User: The target is an organic solvent tolerance-like N-terminal domain-containing protein from Helicobacter, and the binder is an 81-residue minibinder.

Target: MAGLLWSAPLKETLEVSADKFTANEKKRITIIEGNVHIKKMQDTLTANKVIIYTNAKRKPIKYEAIGAVKFHIVTQDGRQVNGHSDRLIYDAIKQEYRLLQNAVVNEVGKINSIKGEEIILSKERGYADVFGGKNKPAKFVFDMDDIQQEKQKEKQKAQKTPHSKKTHEAH

Starting design: NNTTRIIVELDEDTEEIIEELEEELEEAGIEEDEVTIEGNVTIKVSPNGVSGTNDVKKYLKIIIFVALLALFLLFFFMALS

Folding the sequences together gives this model.
């Protein structure tokens, strides 16, 4: 027992459970369907169906979760994020997550939340794009302290004197 | 319950194990384009190999793709700040 606490780095286990798994090599897809539960460490996702798309070399290029998508994620800095959508797409080439239709992302324990018809999350870029739908405007709620942290990041990115104002108009 | 579970241990050896499974799939000469798992099946992929309640060779196509699902990490960054 004592040796496990200091000897090895944490092993990650991914567990996928569902009613049915189907792989089709000609279509280059794997379908996981029926009460899908995915767990990796402290991260969880549930959905009605998950589809894995691969290229000719059997490398994943896209993951898609469909139907009553719900997730809980613990970030590297210890923040907890919950969310849901009708559909979630991960594009492995762009390294981009896209939540589609009735999309919501909340930070546990804070008022931070994002709602929209489409939420695009980029690991590489470190930010999110949120889009509303017809008659459903995008909504953001953030803590003022978090806004100040974003200003510090913006200051680091803008090494020159910024000046021009920008016109933004939602249509 | 009739639940199928595939459990993958992810560590520094996991990519090597996946490559070995891909070689095994090619050597087996499995001709079916479609493979299905359903019912009460448990499969584990670890550095020691693949084990389970059923003959795992017929499921290699599914096992390989699920093992590659390690990229199914949902990462959040400062989007909430």
């Amino acid at each position: 027992m004592a040796g496990l606490l200091w000897s090895a780095p944490l092993k990650e286990t991914l567990e996928v459970s569902a009613d049915k798994f189907t792989a089709n090599e000609k279509k280059r897809i794997t379908i996981i369907e029926g009460n899908v539960h995915i767990k990796k460490m402290q991260d969880t996702l549930t959905a009605n169906k998950v589809i894995i798309y691969t290229n000719a070399k059997r490398k994943p290029i896209k993951y898609e979760a469909i139907g009553a998508v719900k997730f809980h994620i613990v970030t590297q800095d210890g923040r907890q994020v919950n969310g849901h959508s009708d559909r979630l797409i991960y594009d492995a080439i762009k390294q981009e997550y896209r939540l589609l239709q009735n999309a919501v992302v909340n930070e546990v324990g804070k008022i931070n939340s994002i709602k929209g018809e489409e939420i695009i999350l980029s690991k590489e870029r470190g930010y999110a794009d949120v889009f509303g739908g017809k008659n459903k405007p995008a909504k953001f709620v953030f803590d003022m302290d978090d806004i100040q942290q974003e200003k510090q990041k913006e200051k680091q990115k803008a090494q020159k004197t910024p000046h021009s104002k920008k016109t933004h108009e939602a249509h | 319950n009739n639940t199928t579970r595939i459990i993958v241990e992810l560590d520094e050896d996991t990519e090597e194990i996946i490559e070995e499974l891909e070689e095994e799939l090619e050597e087996a000469g499995i001709e079916e384009d479609e493979v299905t798992i359903e019912g009460n099946v448990t499969i584990k992929v670890s550095p020691n190999g693949v084990s389970g309640t059923n003959d795992v060779k017929k499921y290699l196509k599914i096992i390989i793709f699920v093992a590659l699902l390690a990229l199914f990490l949902l990462f959040f960054f400062m989007a909430l700040s």

How does the starting design sit on the target?

Expert: Every structure and binding effect described here is computed, not measured. The binder's first strand pairs through backbone hydrogen bonds with target Leu14, Val16 and Ala18, and its second strand with target Phe21 and Ala23. Its second helix lies across the target's strands, reaching from target Phe21 to Tyr63 and Phe71.

User: What does F65Q do?

Expert: Binder Phe65, in the second helix, rests against target Ala23, Thr30, Thr54 and Arg58. With glutamine there, predicted affinity is much higher, and the change is kept. Gln65 still touches target Thr30 and hydrogen-bonds to the backbone of target Arg58. This spot beside a loop probably suits a slim amide, which can satisfy a backbone polar group, better than a bulky ring.

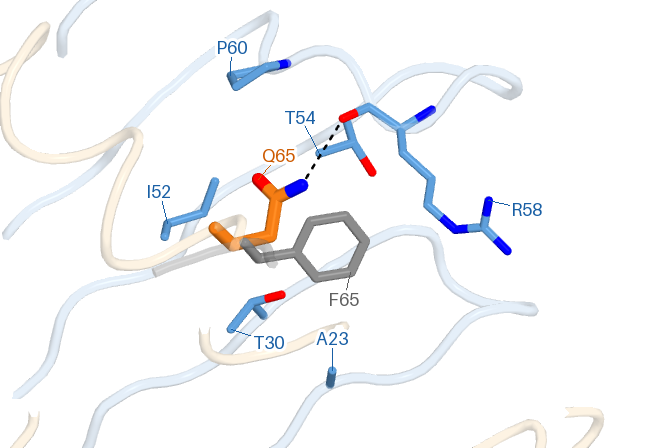
F65Q beside target Ala23, Thr30, Thr54 and Arg58, with the old side chain gray, the new one orange and target residues blue. Each close-up shows one of several predicted models, with close polar atoms joined by dashes; some don't hold up in repeat predictions, and the text doesn't count them.

User: What about M78E, farther along that helix?

Expert: In the best design so far, binder Met78 touches target Lys123. Predicted affinity is about the same with glutamate, so methionine stays. Glu78 hydrogen-bonds to target Gln76 instead, perhaps trading one modest contact for another.

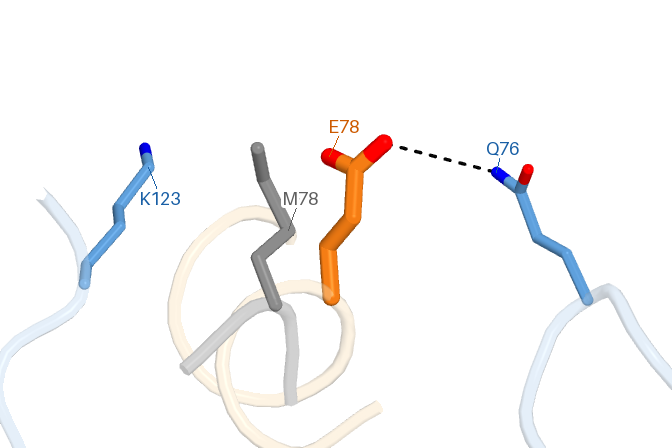
M78E with target Gln76 and Lys123.

User: How does F75P fare?

Expert: Binder Phe75 only grazes target Tyr97. The variant is roughly level by the score and is set aside. Pro75 sits more closely against that tyrosine, but proline tends to strain a helix, which may cancel any benefit.

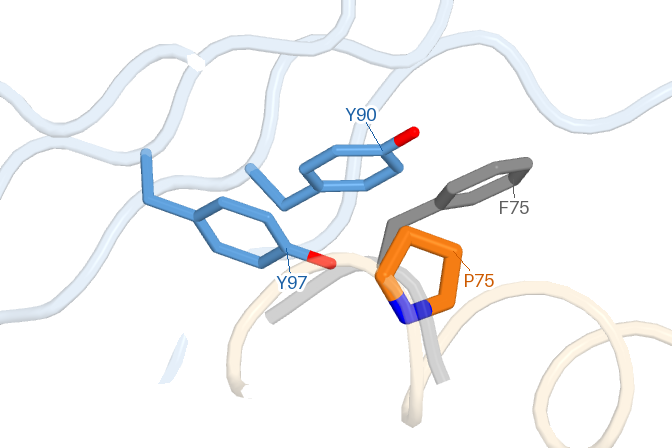
F75P near target Tyr90 and Tyr97.

User: And A79S?

Expert: Binder Ala79 has no consistent partner on the target at this stage. Predicted affinity hardly moves, and alanine remains. Ser79 just brushes target Gly126 and Tyr127, apparently too lightly for its hydroxyl to matter.

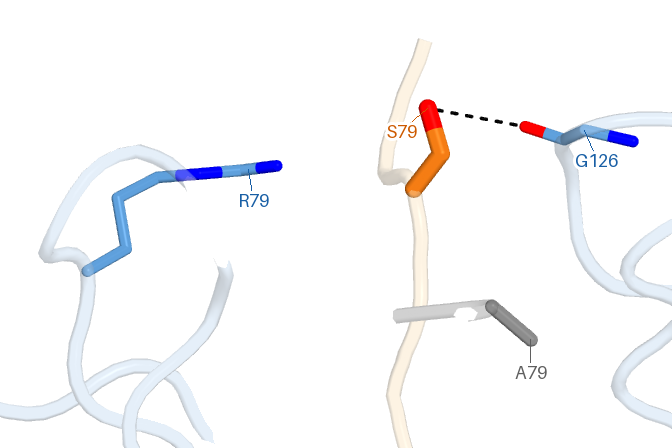
A79S near target Arg79 and Gly126, with the old binder overlaid on the new pose.

User: What happens with T4V in the first strand?

Expert: Binder Thr4 pairs its backbone with target Ala18 and leans on target Phe21. The two versions are comparable by the score, so threonine stays. Val4 keeps both contacts. Both residues are beta-branched and suit strands, which suggests that the hydroxyl is dispensable.

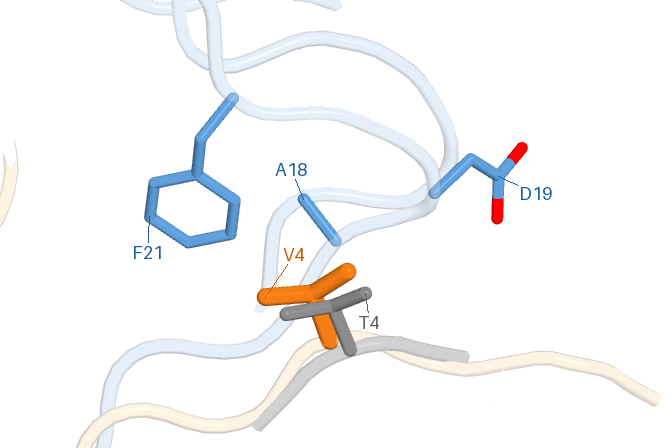
T4V with target Ala18, Asp19 and Phe21.

User: What is the effect of L71Q?

Expert: Binder Leu71 is in the second helix but makes no lasting target contact. Predicted affinity is essentially unchanged, and the change is dropped. Gln71 does not engage the target either, which probably explains the tolerance.

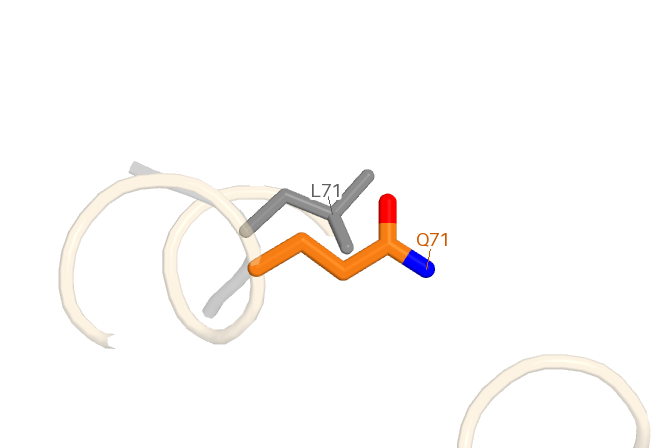
L71Q, with no target residue near enough to be drawn.

User: How about I62Q?

Expert: Binder Ile62 lies over target Phe21, Thr22 and Ala23. By the score, the variant is about even with the best design so far, which stands. Gln62 still touches target Phe21 and Ala23 and hydrogen-bonds to the Phe21 backbone. That bond may make up for the lost hydrophobic surface.

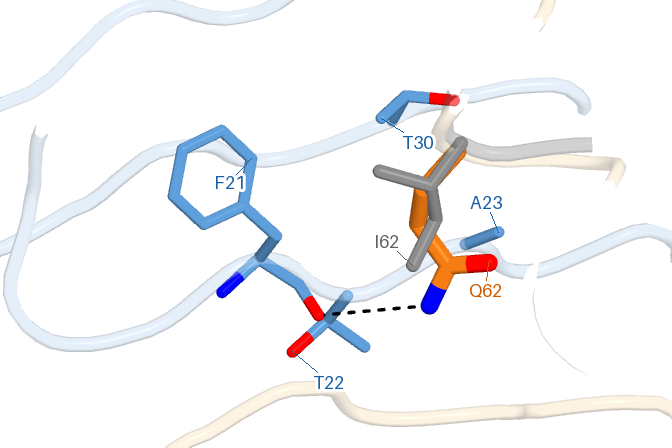
I62Q with target Phe21, Thr22, Ala23 and Thr30.

User: What does L68Y do?

Expert: Binder Leu68 sits against Pro60 in a target loop. The tyrosine variant is superior by the score, making F65Q+L68Y the best design so far. Tyr68 keeps the proline contact and adds a hydrogen bond to target Lys59. Aromatic rings pack well against proline, so the ring and the new bond may both help, although contacts elsewhere also shift.

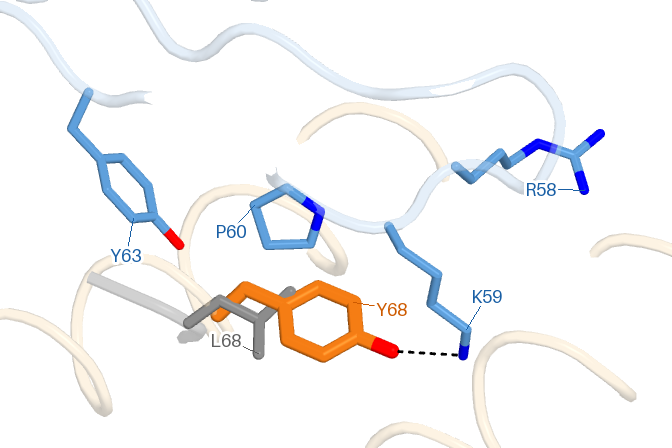
L68Y with target Arg58, Lys59, Pro60 and Tyr63.

User: And M78E on this new background?

Expert: Binder Met78 now lacks a regular target partner. The change makes little difference to predicted affinity and is not kept. Glu78 only skims target Gln76 and Lys123, so the position seems too peripheral for its charge to count.

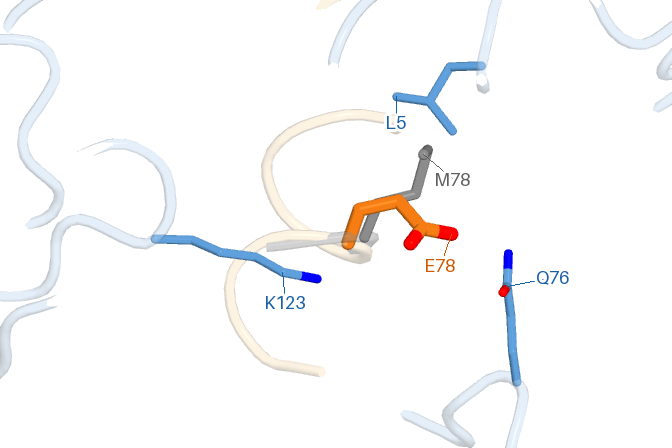
M78E near target Leu5, Gln76 and Lys123.

User: What happens with I6H?

Expert: Binder Ile6, in the first strand, pairs its backbone with target Val16 and presses its side chain against target Phe21. Predicted affinity is far lower with histidine, so isoleucine stays. His6 has no stable contact, and the binder shifts on the target. Binder Thr4 loses target Ala18 and Phe21, and binder Arg5 loses its salt bridge to target Glu15, while binder Gly39 and Val41 pair with target Asp19 and Ala18. A polar ring probably fits this hydrophobic site poorly and unseats the strand.

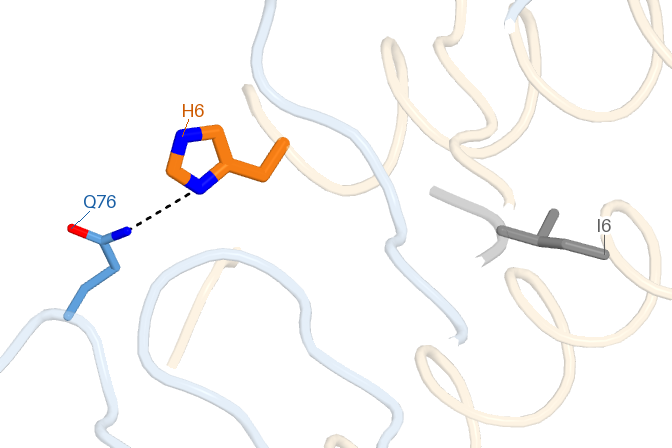
I6H with target Gln76, the old binder overlaid on the new pose.

User: And I6W at the same position?

Expert: This replaces the same isoleucine, with its hold on target Val16 and Phe21. The variant is markedly inferior by the score and is discarded. Trp6 finds no consistent contact, and binder Ile7, Val66 and Leu69 lose target Glu15, Val16 and Ile52, respectively. Since tryptophan is largely hydrophobic, the two results suggest that shape matters here, with a compact, branched side chain fitting where these rings do not.

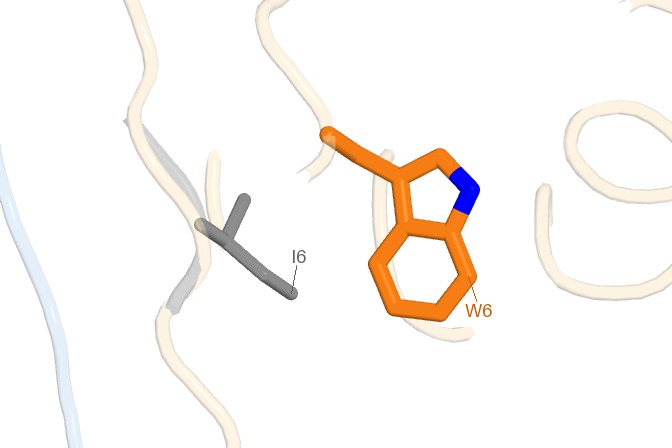
I6W, with the old binder overlaid on the new pose and no target residue close enough to show.

User: How does L80Y turn out?

Expert: Binder Leu80, at the end of the second helix, touches target Phe71 and Ile73. Predicted affinity stays about where it is, and leucine is retained. Tyr80 makes no persistent target contact, while other contacts come and go. These shifts do not clearly explain why losing the leucine's packing costs so little.

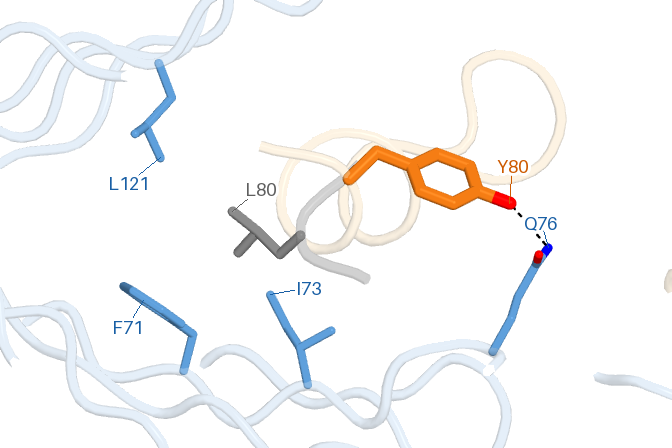
L80Y with target Phe71, Ile73, Gln76 and Leu121.

User: What about F77R?

Expert: Binder Phe77 contacts target Lys40, Asp43, Thr44 and Ile73. Arginine gives higher predicted affinity, so the best design so far becomes F65Q+L68Y+F77R. Arg77 lies along target Ile73, Val74 and Thr75 and hydrogen-bonds to the Val74 backbone. The gain plausibly comes from a long side chain that packs with its stem and bonds with its tip, as no salt bridge appears for it. Binder Tyr68 loses its bond to target Lys59, so that bond seems dispensable here.

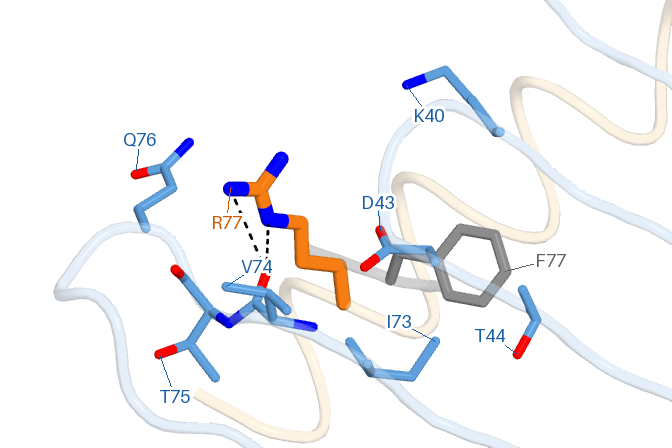
F77R with target Lys40, Asp43, Thr44, Ile73, Val74 and Thr75.

User: What does L69Y do?

Expert: Binder Leu69 sits among target Val16, Ile38, Ile52 and Tyr63. By the score, tyrosine is inferior, and it is not carried forward. Tyr69 gives up target Val16 and reaches target Leu14 and Val50, while binder Ala70 and Leu73 lose their packing against target Lys40 and Ile38. The larger, hydroxyl-bearing ring probably crowds this hydrophobic pocket and disturbs the helix's fit.

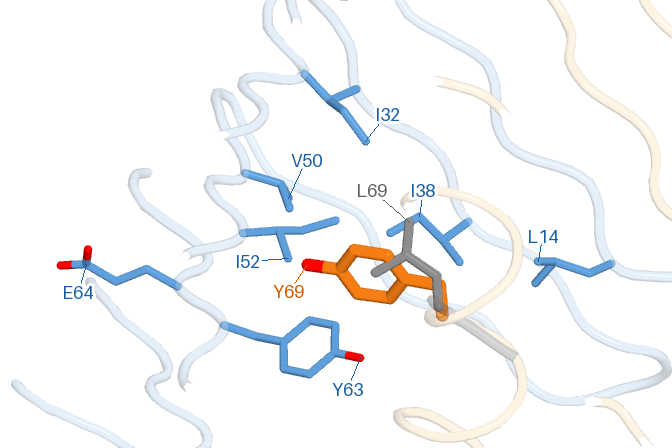
L69Y among target Leu14, Ile38, Val50, Ile52 and Tyr63.

User: How about D33M, in the loop before the second strand?

Expert: Binder Asp33 touches target Lys26 and pairs its backbone with target Glu25, bringing two negative charges close. The result is a near tie by the score, so aspartate stays. Met33 keeps the backbone bond and rests against both target residues. Removing the like charge brings no clear gain, suggesting that the repulsion is minor.

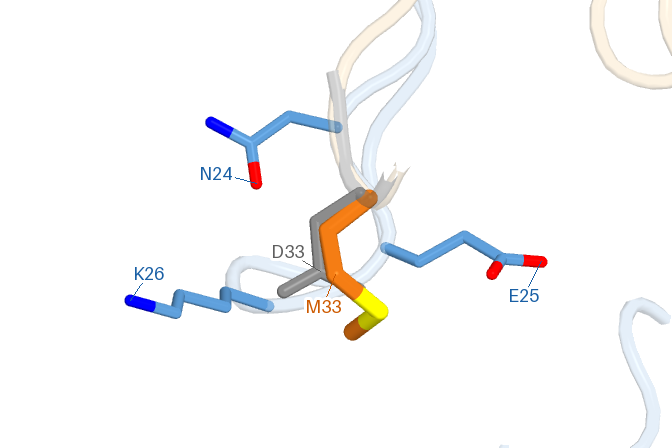
D33M with target Asn24, Glu25 and Lys26.

User: And L73V?

Expert: Binder Leu73 meets target Ile38 and Lys40. Predicted affinity is similar with valine, and the best design so far stands. Val73 touches target Lys40 and Asp43, and binder Phe76 picks up target Leu88, which may offset the lost contact.

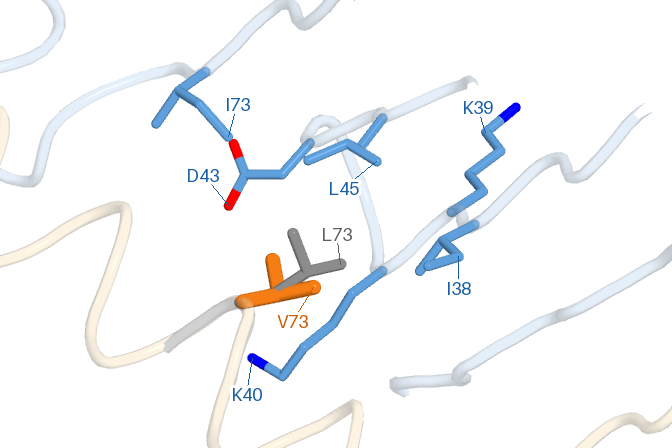
L73V with target Ile38, Lys40, Asp43 and Leu45.

User: What is the effect of L80K?

Expert: Binder Leu80 now nestles among target Phe71, Ile73, Val81 and Leu121. With lysine, predicted affinity is lower, so leucine stays. Lys80 has no settled contact, and binder Ser81 lets go of target Thr75 and Arg79. Tyrosine also leaves this patch without a clear penalty, so lost packing alone is an incomplete explanation. Lysine's charge may unsettle the helix end, or the patch may matter more with binder Arg77 present.

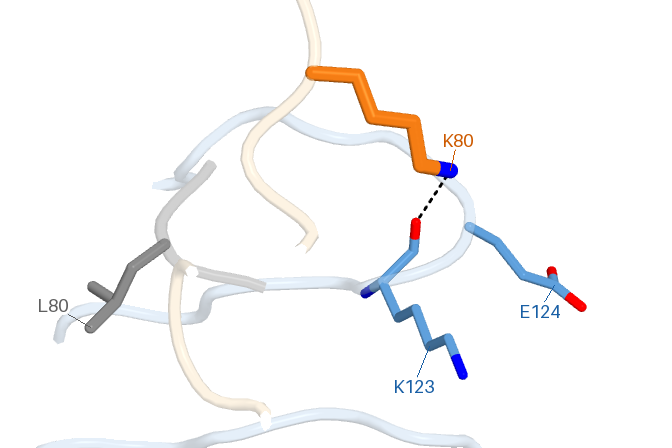
L80K near target Lys123 and Glu124, with the old binder overlaid on the new pose.

User: Which design is best overall?

Expert: F65Q+L68Y+F77R ranks highest. Its predicted affinity is far higher than the starting design's, and its interface is modelled with confidence.

Final design: NNTTRIIVELDEDTEEIIEELEEELEEAGIEEDEVTIEGNVTIKVSPNGVSGTNDVKKYLKIIIQVAYLALFLLFFRMALS

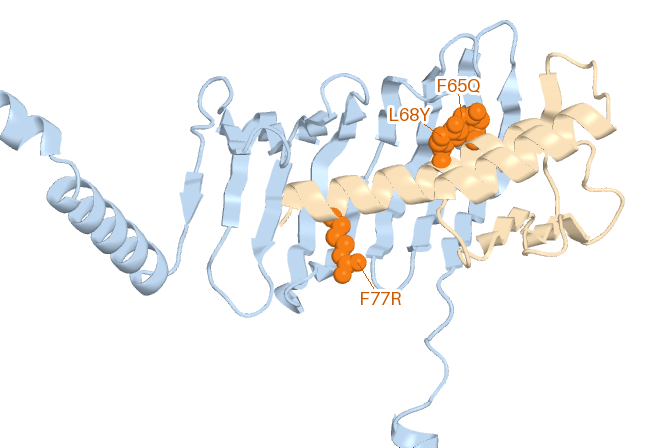
The whole final complex, with the target pale blue, the binder pale orange and the side chains changed by F65Q+L68Y+F77R as orange spheres.

User: What does this target want from a binder?

Expert: The predictions favor two strands paired with the target's backbone from Leu14 to Ala23, plus a helix covering its hydrophobic surface. They favor aliphatic side chains at the binder's anchor points: Ile6 against target Phe21, Leu69 in the pocket around target Ile38 and Ile52, and, less clearly, Leu80 by target Phe71 and Ile73.

Around that core, they favor side chains that can both pack and hydrogen-bond. Binder Gln65 and Arg77 reach the backbones of target Arg58 and Val74, and binder Tyr68 lays its ring against target Pro60.

Binder positions 4, 33, 62, 71, 73, 75, 78 and 79 tolerate the changes tried without clear gain. The predictions argue against histidine or tryptophan at binder position 6, phenylalanine at 65, tyrosine at 69 and lysine at 80.